Researcher: The target is a type II toxin-antitoxin system HicA family toxin from Microbacteriaceae: MSGIDHVSQHHRTTLENIGHHPTTHNLEWNDVIGLLEEIAEVREEHDGKFVVKLGDERLVLTKPRHKDVDEQMVLDLRRMLRGAGYLQAKP

The starting minibinder is: SMLSLLESFKGYFREYNPAFGRFFDRVIREYRRAARRGDYREFLRYLRREGERALREVEREMGREAPQEFAYAKEDFDDVLSMIAEKLQ

The predicted pose of the binder on its target:
Amino acid sequence: MSGIDHVSQHHRTTLENIGHHPTTHNLEWNDVIGLLEEIAEVREEHDGKFVVKLGDERLVLTKPRHKDVDEQMVLDLRRMLRGAGYLQAKP
Amino acid sequence: SMLSLLESFKGYFREYNPAFGRFFDRVIREYRRAARRGDYREFLRYLRREGERALREVEREMGREAPQEFAYAKEDFDDVLSMIAEKLQ
């Protein structure tokens, strides 16, 4: 919770959009990676993969061919963000 | 493709509970029938009915013992079913 108090308003919007899968079809990679760089450790590897460490959570992402992330990536992001305390299930 | 998408969702949701895996197997079979006929109206009714049934089954199996995990699964499942319905209307 204290981590989210430091998140910029733009990146809070990105976080909210991740939480509204699948109705956020135009969620862009640049917005996702921007959020993750603010709240997590992000390391790009030589093979083009991005290793994200957020608290005790770890996720490996591949930059999509298009600017928008796909539905599978949104679900994976939700799982990581829930585990790190940035998202909660809606009642 | 829709079939690729359904297979991906099967993989994701069966990690929550095997009942979701069985649900997606049924849905994939029904989708193939609808695609051969070129009409998705019966498939969409099937998707809604069987989705509600699957959620009740998963709730009975994990809702008391793992309520937070069930809440996460339900949120994701409802969103995915809505997205499938939107794509086929």

Modeller: Every structure and outcome here is computed rather than measured, with effects judged by comparing predicted interfaces.

Researcher: Binder Asp79, on helix 4, forms a salt bridge with target Arg78. Which way does affinity move with histidine in its place?

Modeller: Downward, in the prediction, so the starting design remains our reference. Histidine hydrogen-bonds to the target's Glu71 and His21 backbone, which apparently fails to repay the lost charge pair.

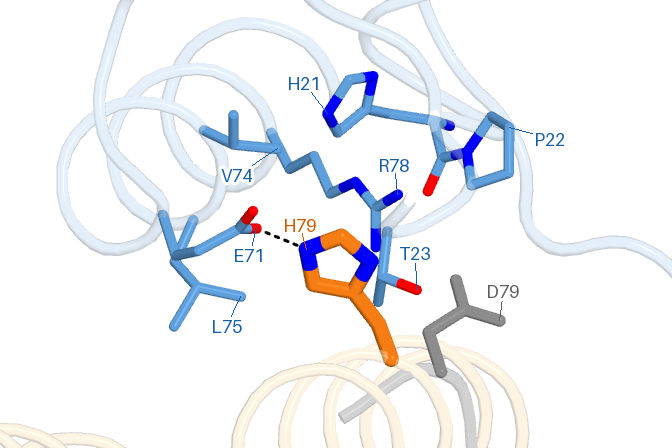
Histidine (orange) in place of binder Asp79 (gray), with target residues in blue, including His21, Glu71 and Arg78. The close-ups each come from a single predicted structure, whose polar contacts are dashed; the discussion ignores those that don't recur across predictions.

Researcher: With tyrosine in place of that same Asp79, does the binder hold on as well?

Modeller: Yes, and it is predicted to hold better, making this mutant the reference. The ring lies against target His21, Glu71, Val74, Leu75 and Arg78. That broad packing probably outweighs the salt bridge.

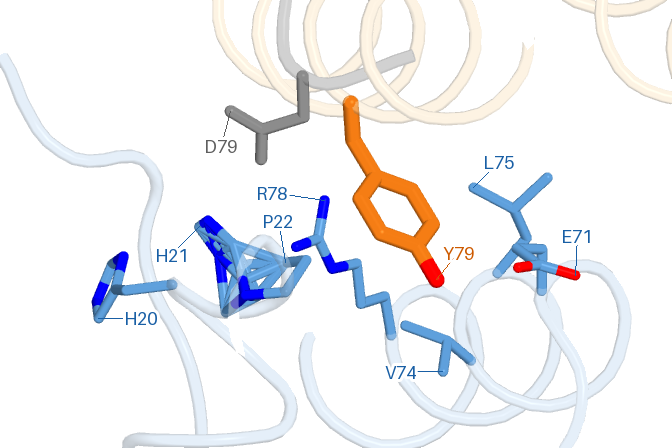
Tyrosine in place of binder Asp79, beside target His21, Glu71, Val74, Leu75 and Arg78.

Researcher: Binder Ala71, on helix 4, grazes target Ala89. Does tryptophan in its place damage binding?

Modeller: It does; predicted binding suffers. Tryptophan reaches target Ala89 and Lys90, but binder Tyr72 loses target Gln88, and binder Tyr79 loses target Arg78. The bulk may displace its neighbours.

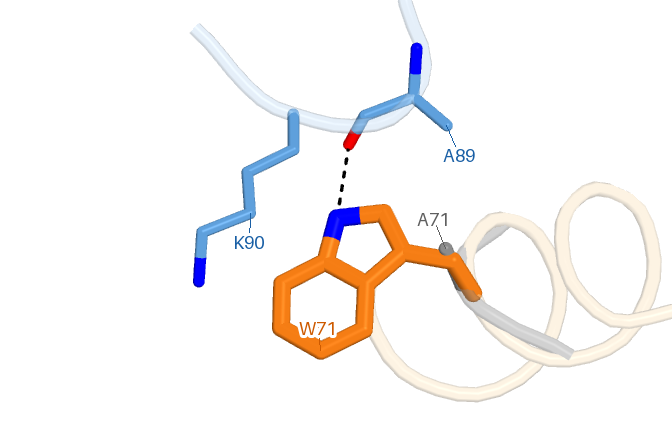
Tryptophan in place of binder Ala71, beside target Ala89 and Lys90.

Researcher: Might isoleucine in place of binder Tyr79, whose ring spans that patch around target Leu75, bind more poorly?

Modeller: Yes, far poorer binding is expected. Isoleucine packs only against target His21, although binder Tyr12 and Glu75 gain polar contacts. Being hydrophobic seems insufficient without the ring's reach.

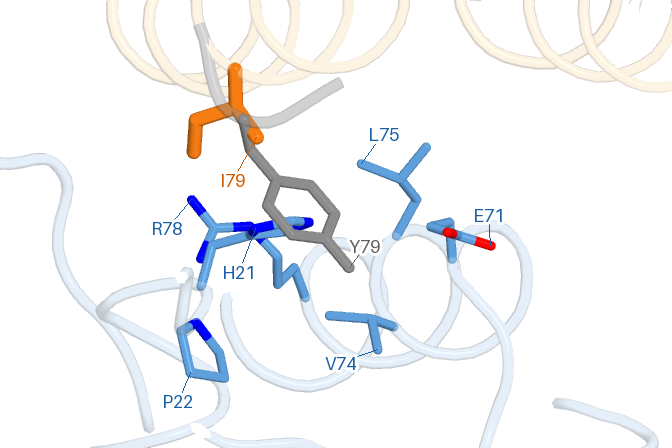
Isoleucine in place of binder Tyr79, near target His21, Val74 and Leu75.

Researcher: On helix 4, binder Tyr72 meets target Arg82, Gln88 and Ala89, and binder Glu86 meets target His25. Any penalty from phenylalanine in place of Tyr72, isoleucine in place of Glu86 and serine in place of the broadly packed Tyr79?

Modeller: Yes, a predicted penalty. Phenylalanine keeps the same partners, isoleucine makes no lasting contact, and serine only brushes target His21, Pro22 and Arg78. Losing the Tyr79 ring is the likeliest cause, though it is not isolated here.

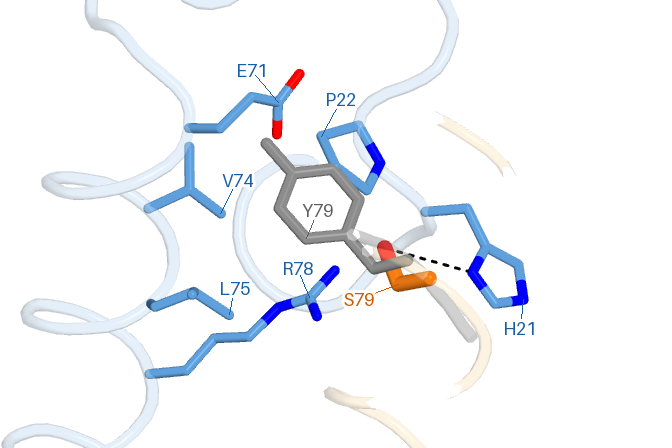
Serine in place of binder Tyr79, near target His21, Pro22 and Arg78.

Researcher: Binder Ser8, on helix 1, skims target Gln72, while binder Leu55, on helix 3, has no stable target contact. What would you expect from tyrosine in place of Ser8, methionine in place of Leu55 and aspartate in place of Tyr79?

Modeller: Expect weaker binding. Tyr8 hydrogen-bonds to the target's Asp76 and Gln72 backbone. Binder Asp79 pairs with target Arg78 and hydrogen-bonds to His21 and Thr23. However, binder Val80 leaves target Leu75, and binder Lys87 loses its salt bridge to target Glu71. The new polar contacts seem not to replace the lost packing.

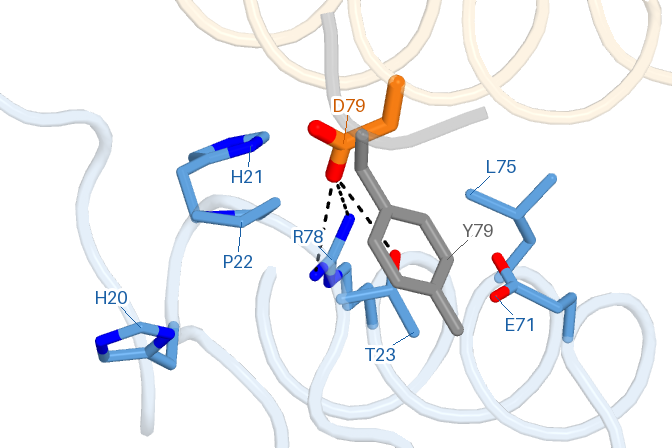
Aspartate in place of binder Tyr79, near target His21, Pro22, Thr23 and Arg78.

Researcher: Where does affinity go with glutamine in place of binder Tyr79, over the target's Val74 and Leu75?

Modeller: Sharply downward, as modelled. Glutamine touches target Pro22 and hydrogen-bonds to Arg78, while binder Lys87 again loses its salt bridge. A flexible amide probably cannot cover this surface as tyrosine does.

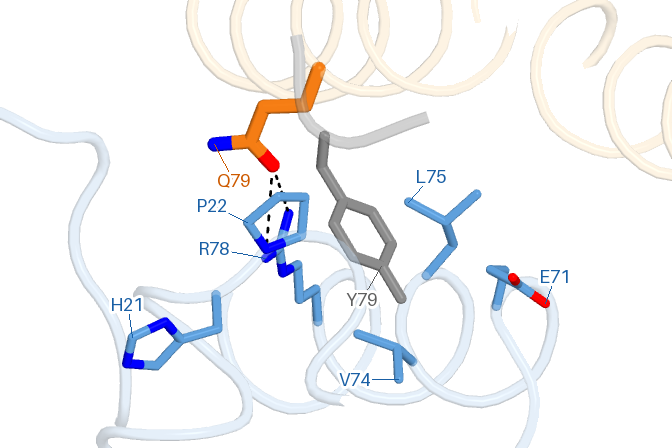
Glutamine in place of binder Tyr79, near target Pro22, Leu75 and Arg78.

Researcher: Binder Phe13, on helix 1, only just reaches target Leu75. Does a mutant with leucine in its place hold on as well?

Modeller: Yes, and even better by prediction, so it becomes the reference. Leucine has no persistent target contact, but a backbone hydrogen bond appears between binder Glu75 and target Arg78. The effect may be indirect, through how the helices settle.

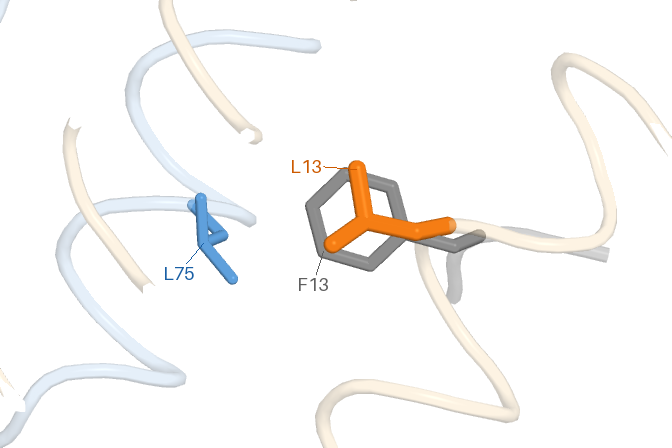
Leucine in place of binder Phe13, with target Leu75.

Researcher: Binder Ser8 now hydrogen-bonds to target Gln72, binder Glu86 grazes target Thr23, and binder Glu61, on helix 3, has no regular target partner. Do threonine in place of Ser8, arginine in place of Glu61 and isoleucine in place of Glu86 damage binding?

Modeller: They don't; predicted binding improves, and all three enter the reference. Thr8 rests against target Gln72 and Ile86 against target Thr23, while Arg61 stays out of the interface. Extra packing may explain it, but no single mutation can take the credit.

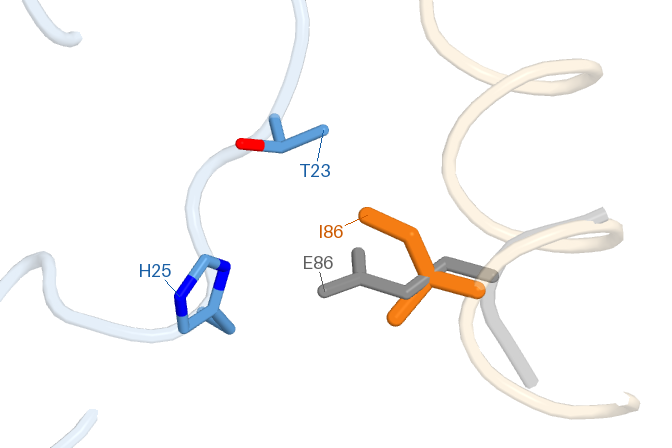
Isoleucine in place of binder Glu86, near target Thr23 and His25.

Researcher: On helix 4, binder Asp76 touches target Leu75 and forms salt bridges with Arg78 and Arg82. Binder Met83 meets target Thr23 and Glu71. Binder Tyr79's patch now includes target Thr23 and Thr24, with a hydrogen bond to the latter. Might arginine in place of Asp76, phenylalanine in place of Tyr79 and histidine in place of Met83 weaken binding?

Modeller: Yes, much poorer binding is expected. The mutant cannot be placed reliably on the target, so its contacts are unknown. Repulsion between the new arginine and the target's arginines is one plausible cause.

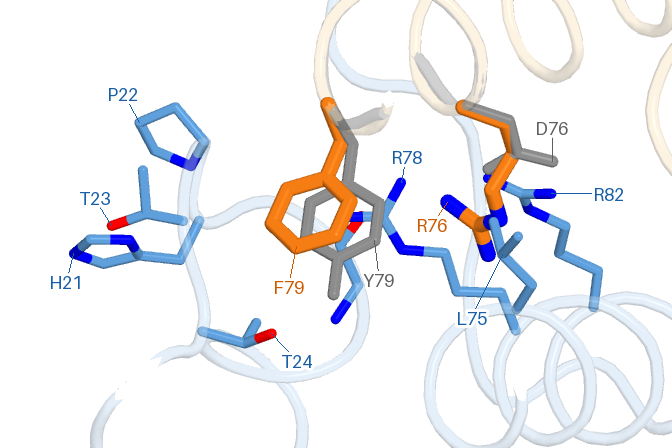
Phenylalanine in place of binder Tyr79 and arginine in place of Asp76, laid onto the reference pose near target Thr24, Arg78 and Arg82.

Researcher: Binder Thr8 sits against target Gln72, and the two helix 4 tyrosines cover their patches around target Ala89 and Leu75. Any penalty from tyrosine in place of Thr8, phenylalanine in place of Tyr72 and aspartate in place of Tyr79?

Modeller: Yes, a large computed penalty. Tyr8 hydrogen-bonds to target Gln72 and Asp76, and Phe72 keeps its partners. But binder Asp79 reaches only target Pro22 and Arg78, and binder Asp76 and Val80 both leave target Leu75. The lost central packing probably dominates.

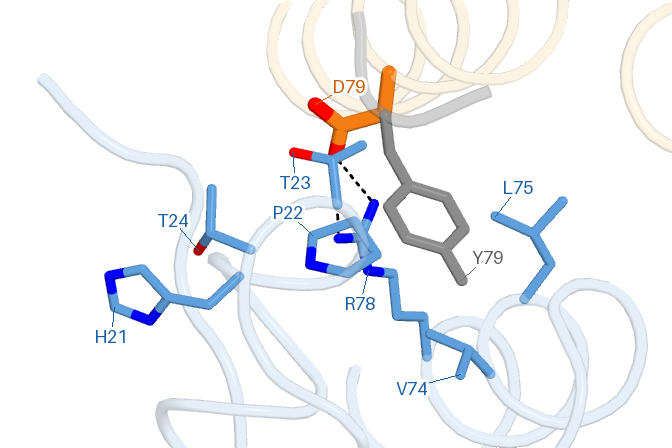
Aspartate in place of binder Tyr79, near target Pro22, Leu75 and Arg78.

Researcher: Binder Glu75, on helix 4, pairs with target Arg82, touches Ala89 and makes hydrogen bonds with His20, Arg78 and Lys90. Binder Ala71 skims target Ala89, and binder Lys87 pairs with target Glu71. What would you expect from methionine in place of Ala71, tyrosine in place of Glu75 and threonine in place of Lys87?

Modeller: Expect far weaker binding. No trustworthy arrangement emerges to explain it, though removing salt bridges at both ends of the contact surface could be responsible.

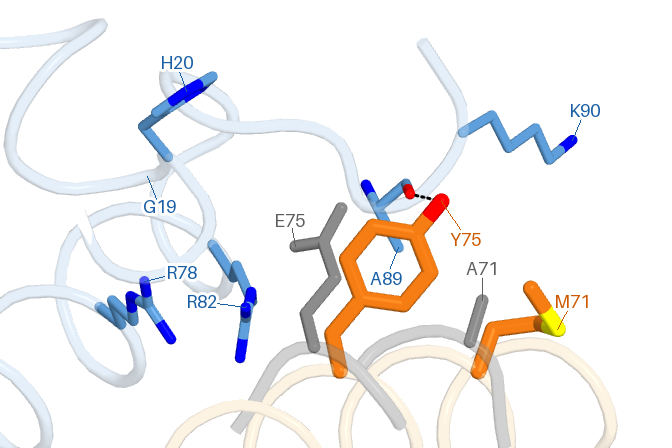
Tyrosine in place of binder Glu75 and methionine in place of Ala71, with target His20, Arg82 and Ala89.

Researcher: Binder Phe9, on helix 1, lies against target Glu71 and Leu75. Binder Tyr72 and Met83 still sit by target Gln88 and Thr23, respectively. Which way does affinity move with alanine in place of Phe9, leucine in place of Tyr72 and isoleucine in place of Met83?

Modeller: Steeply downward in the prediction, with the binder's position left uncertain. Removing two aromatic rings may cost too much packing, but the mutations cannot be separated.

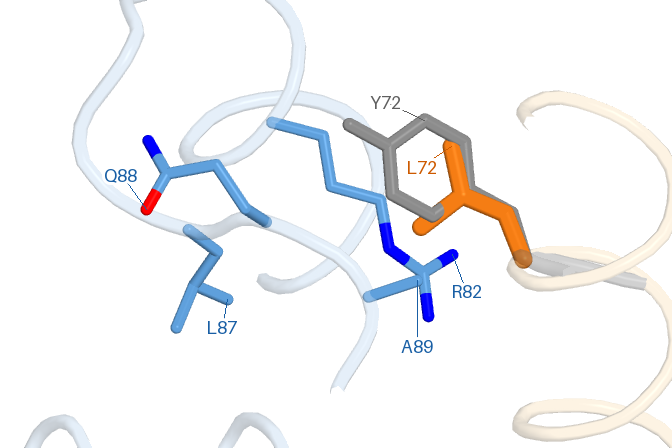
Leucine in place of binder Tyr72, laid onto the reference pose near target Arg82, Gln88 and Ala89.

Researcher: Binder Glu15, on helix 1, forms a salt bridge with target Arg79. With tyrosine in its place, and threonines in place of those same Tyr72 and Met83, does the binder hold on as well?

Modeller: No, it is modelled to hold far less well. Tyr15 touches target Arg79 without pairing charges, Thr72 keeps only target Arg82, and Thr83 only target Glu71. Binder Tyr16 and Tyr79 also lose hydrogen bonds. These losses probably add up.

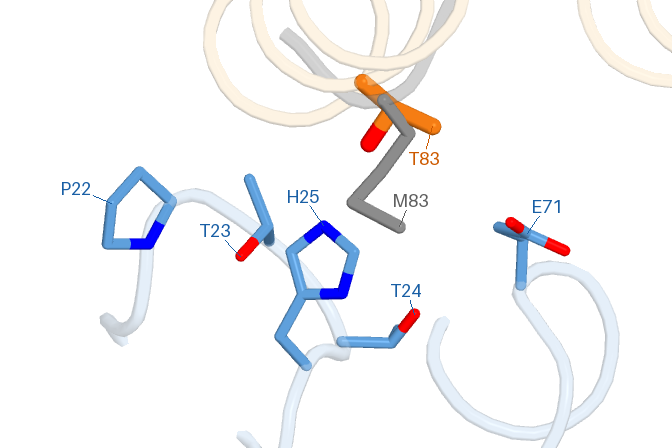
Threonine in place of binder Met83, near target Thr23 and Glu71.

Researcher: Binder Tyr16, on helix 1, hydrogen-bonds to target Arg82. Does serine in its place damage binding?

Modeller: It doesn't; predicted binding is about the same, and the reference keeps tyrosine. Serine loses the contact, which appears dispensable, perhaps because binder Glu75 and Asp76 already engage that arginine.

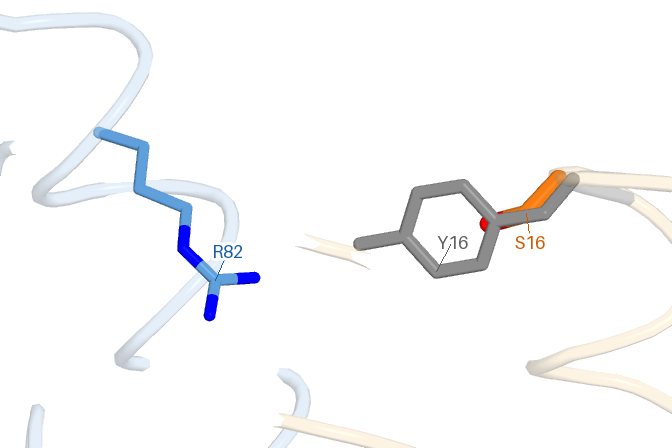
Serine in place of binder Tyr16, with target Arg82.

Researcher: Binder Tyr79 covers target Thr23, Thr24, Glu71, Val74, Leu75 and Arg78. Might aspartate in its place, with no other mutation, bind more poorly?

Modeller: Yes, far poorer binding is expected. Aspartate touches target His21 and pairs with Arg78, while binder Glu75 loses contacts with target His20, Arg78 and Ala89. The ring seems both to pack and to keep its neighbours seated.

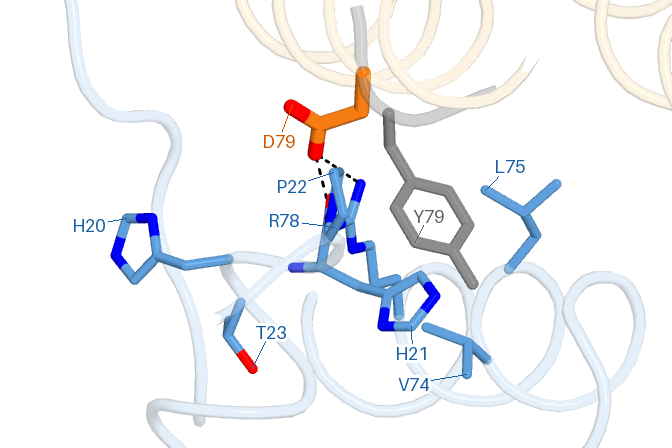
Aspartate in place of binder Tyr79, near target His20, His21 and Arg78.

Researcher: Which design comes out best overall?

Modeller: The one with threonine in place of Ser8, leucine in place of Phe13, arginine in place of Glu61, tyrosine in place of Asp79 and isoleucine in place of Glu86. It is predicted to bind far better than the start, with a confidently modelled interface: SMLSLLETFKGYLREYNPAFGRFFDRVIREYRRAARRGDYREFLRYLRREGERALREVERRMGREAPQEFAYAKEDFDYVLSMIAIKLQ

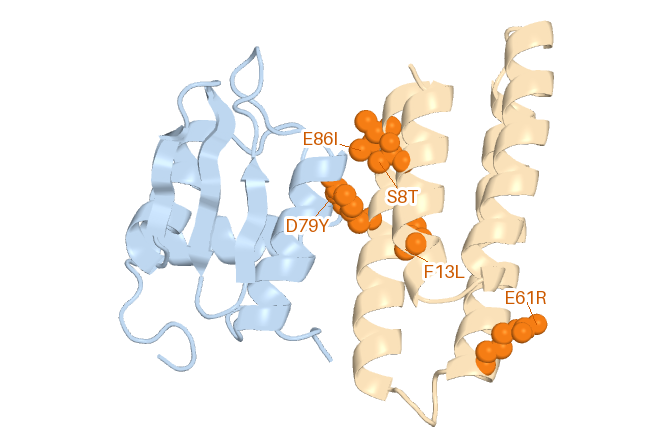
The final complex, with the target pale blue, the binder pale orange and the mutated side chains as orange spheres.

Researcher: What does this target want from a binder?

Modeller: Most clearly, the predictions favor tyrosine at binder position 79, spanning the target's Thr23 loop and Leu75 helix. They also favor leucine at 13, and Thr8, Arg61 and Ile86 as a group, while Tyr16 appears optional.

Contacts and combined mutants suggest, less firmly, acids at binder positions 15, 75 and 76 facing the target's arginines, lysine at 87 facing target Glu71, aromatic rings at 9 and 72, and methionine at 83.

The predictions argue against smaller side chains at binder position 79, tryptophan at 71 and, tentatively, a positive charge at 76. In particular, avoid giving up Tyr79's broad packing for a few polar contacts.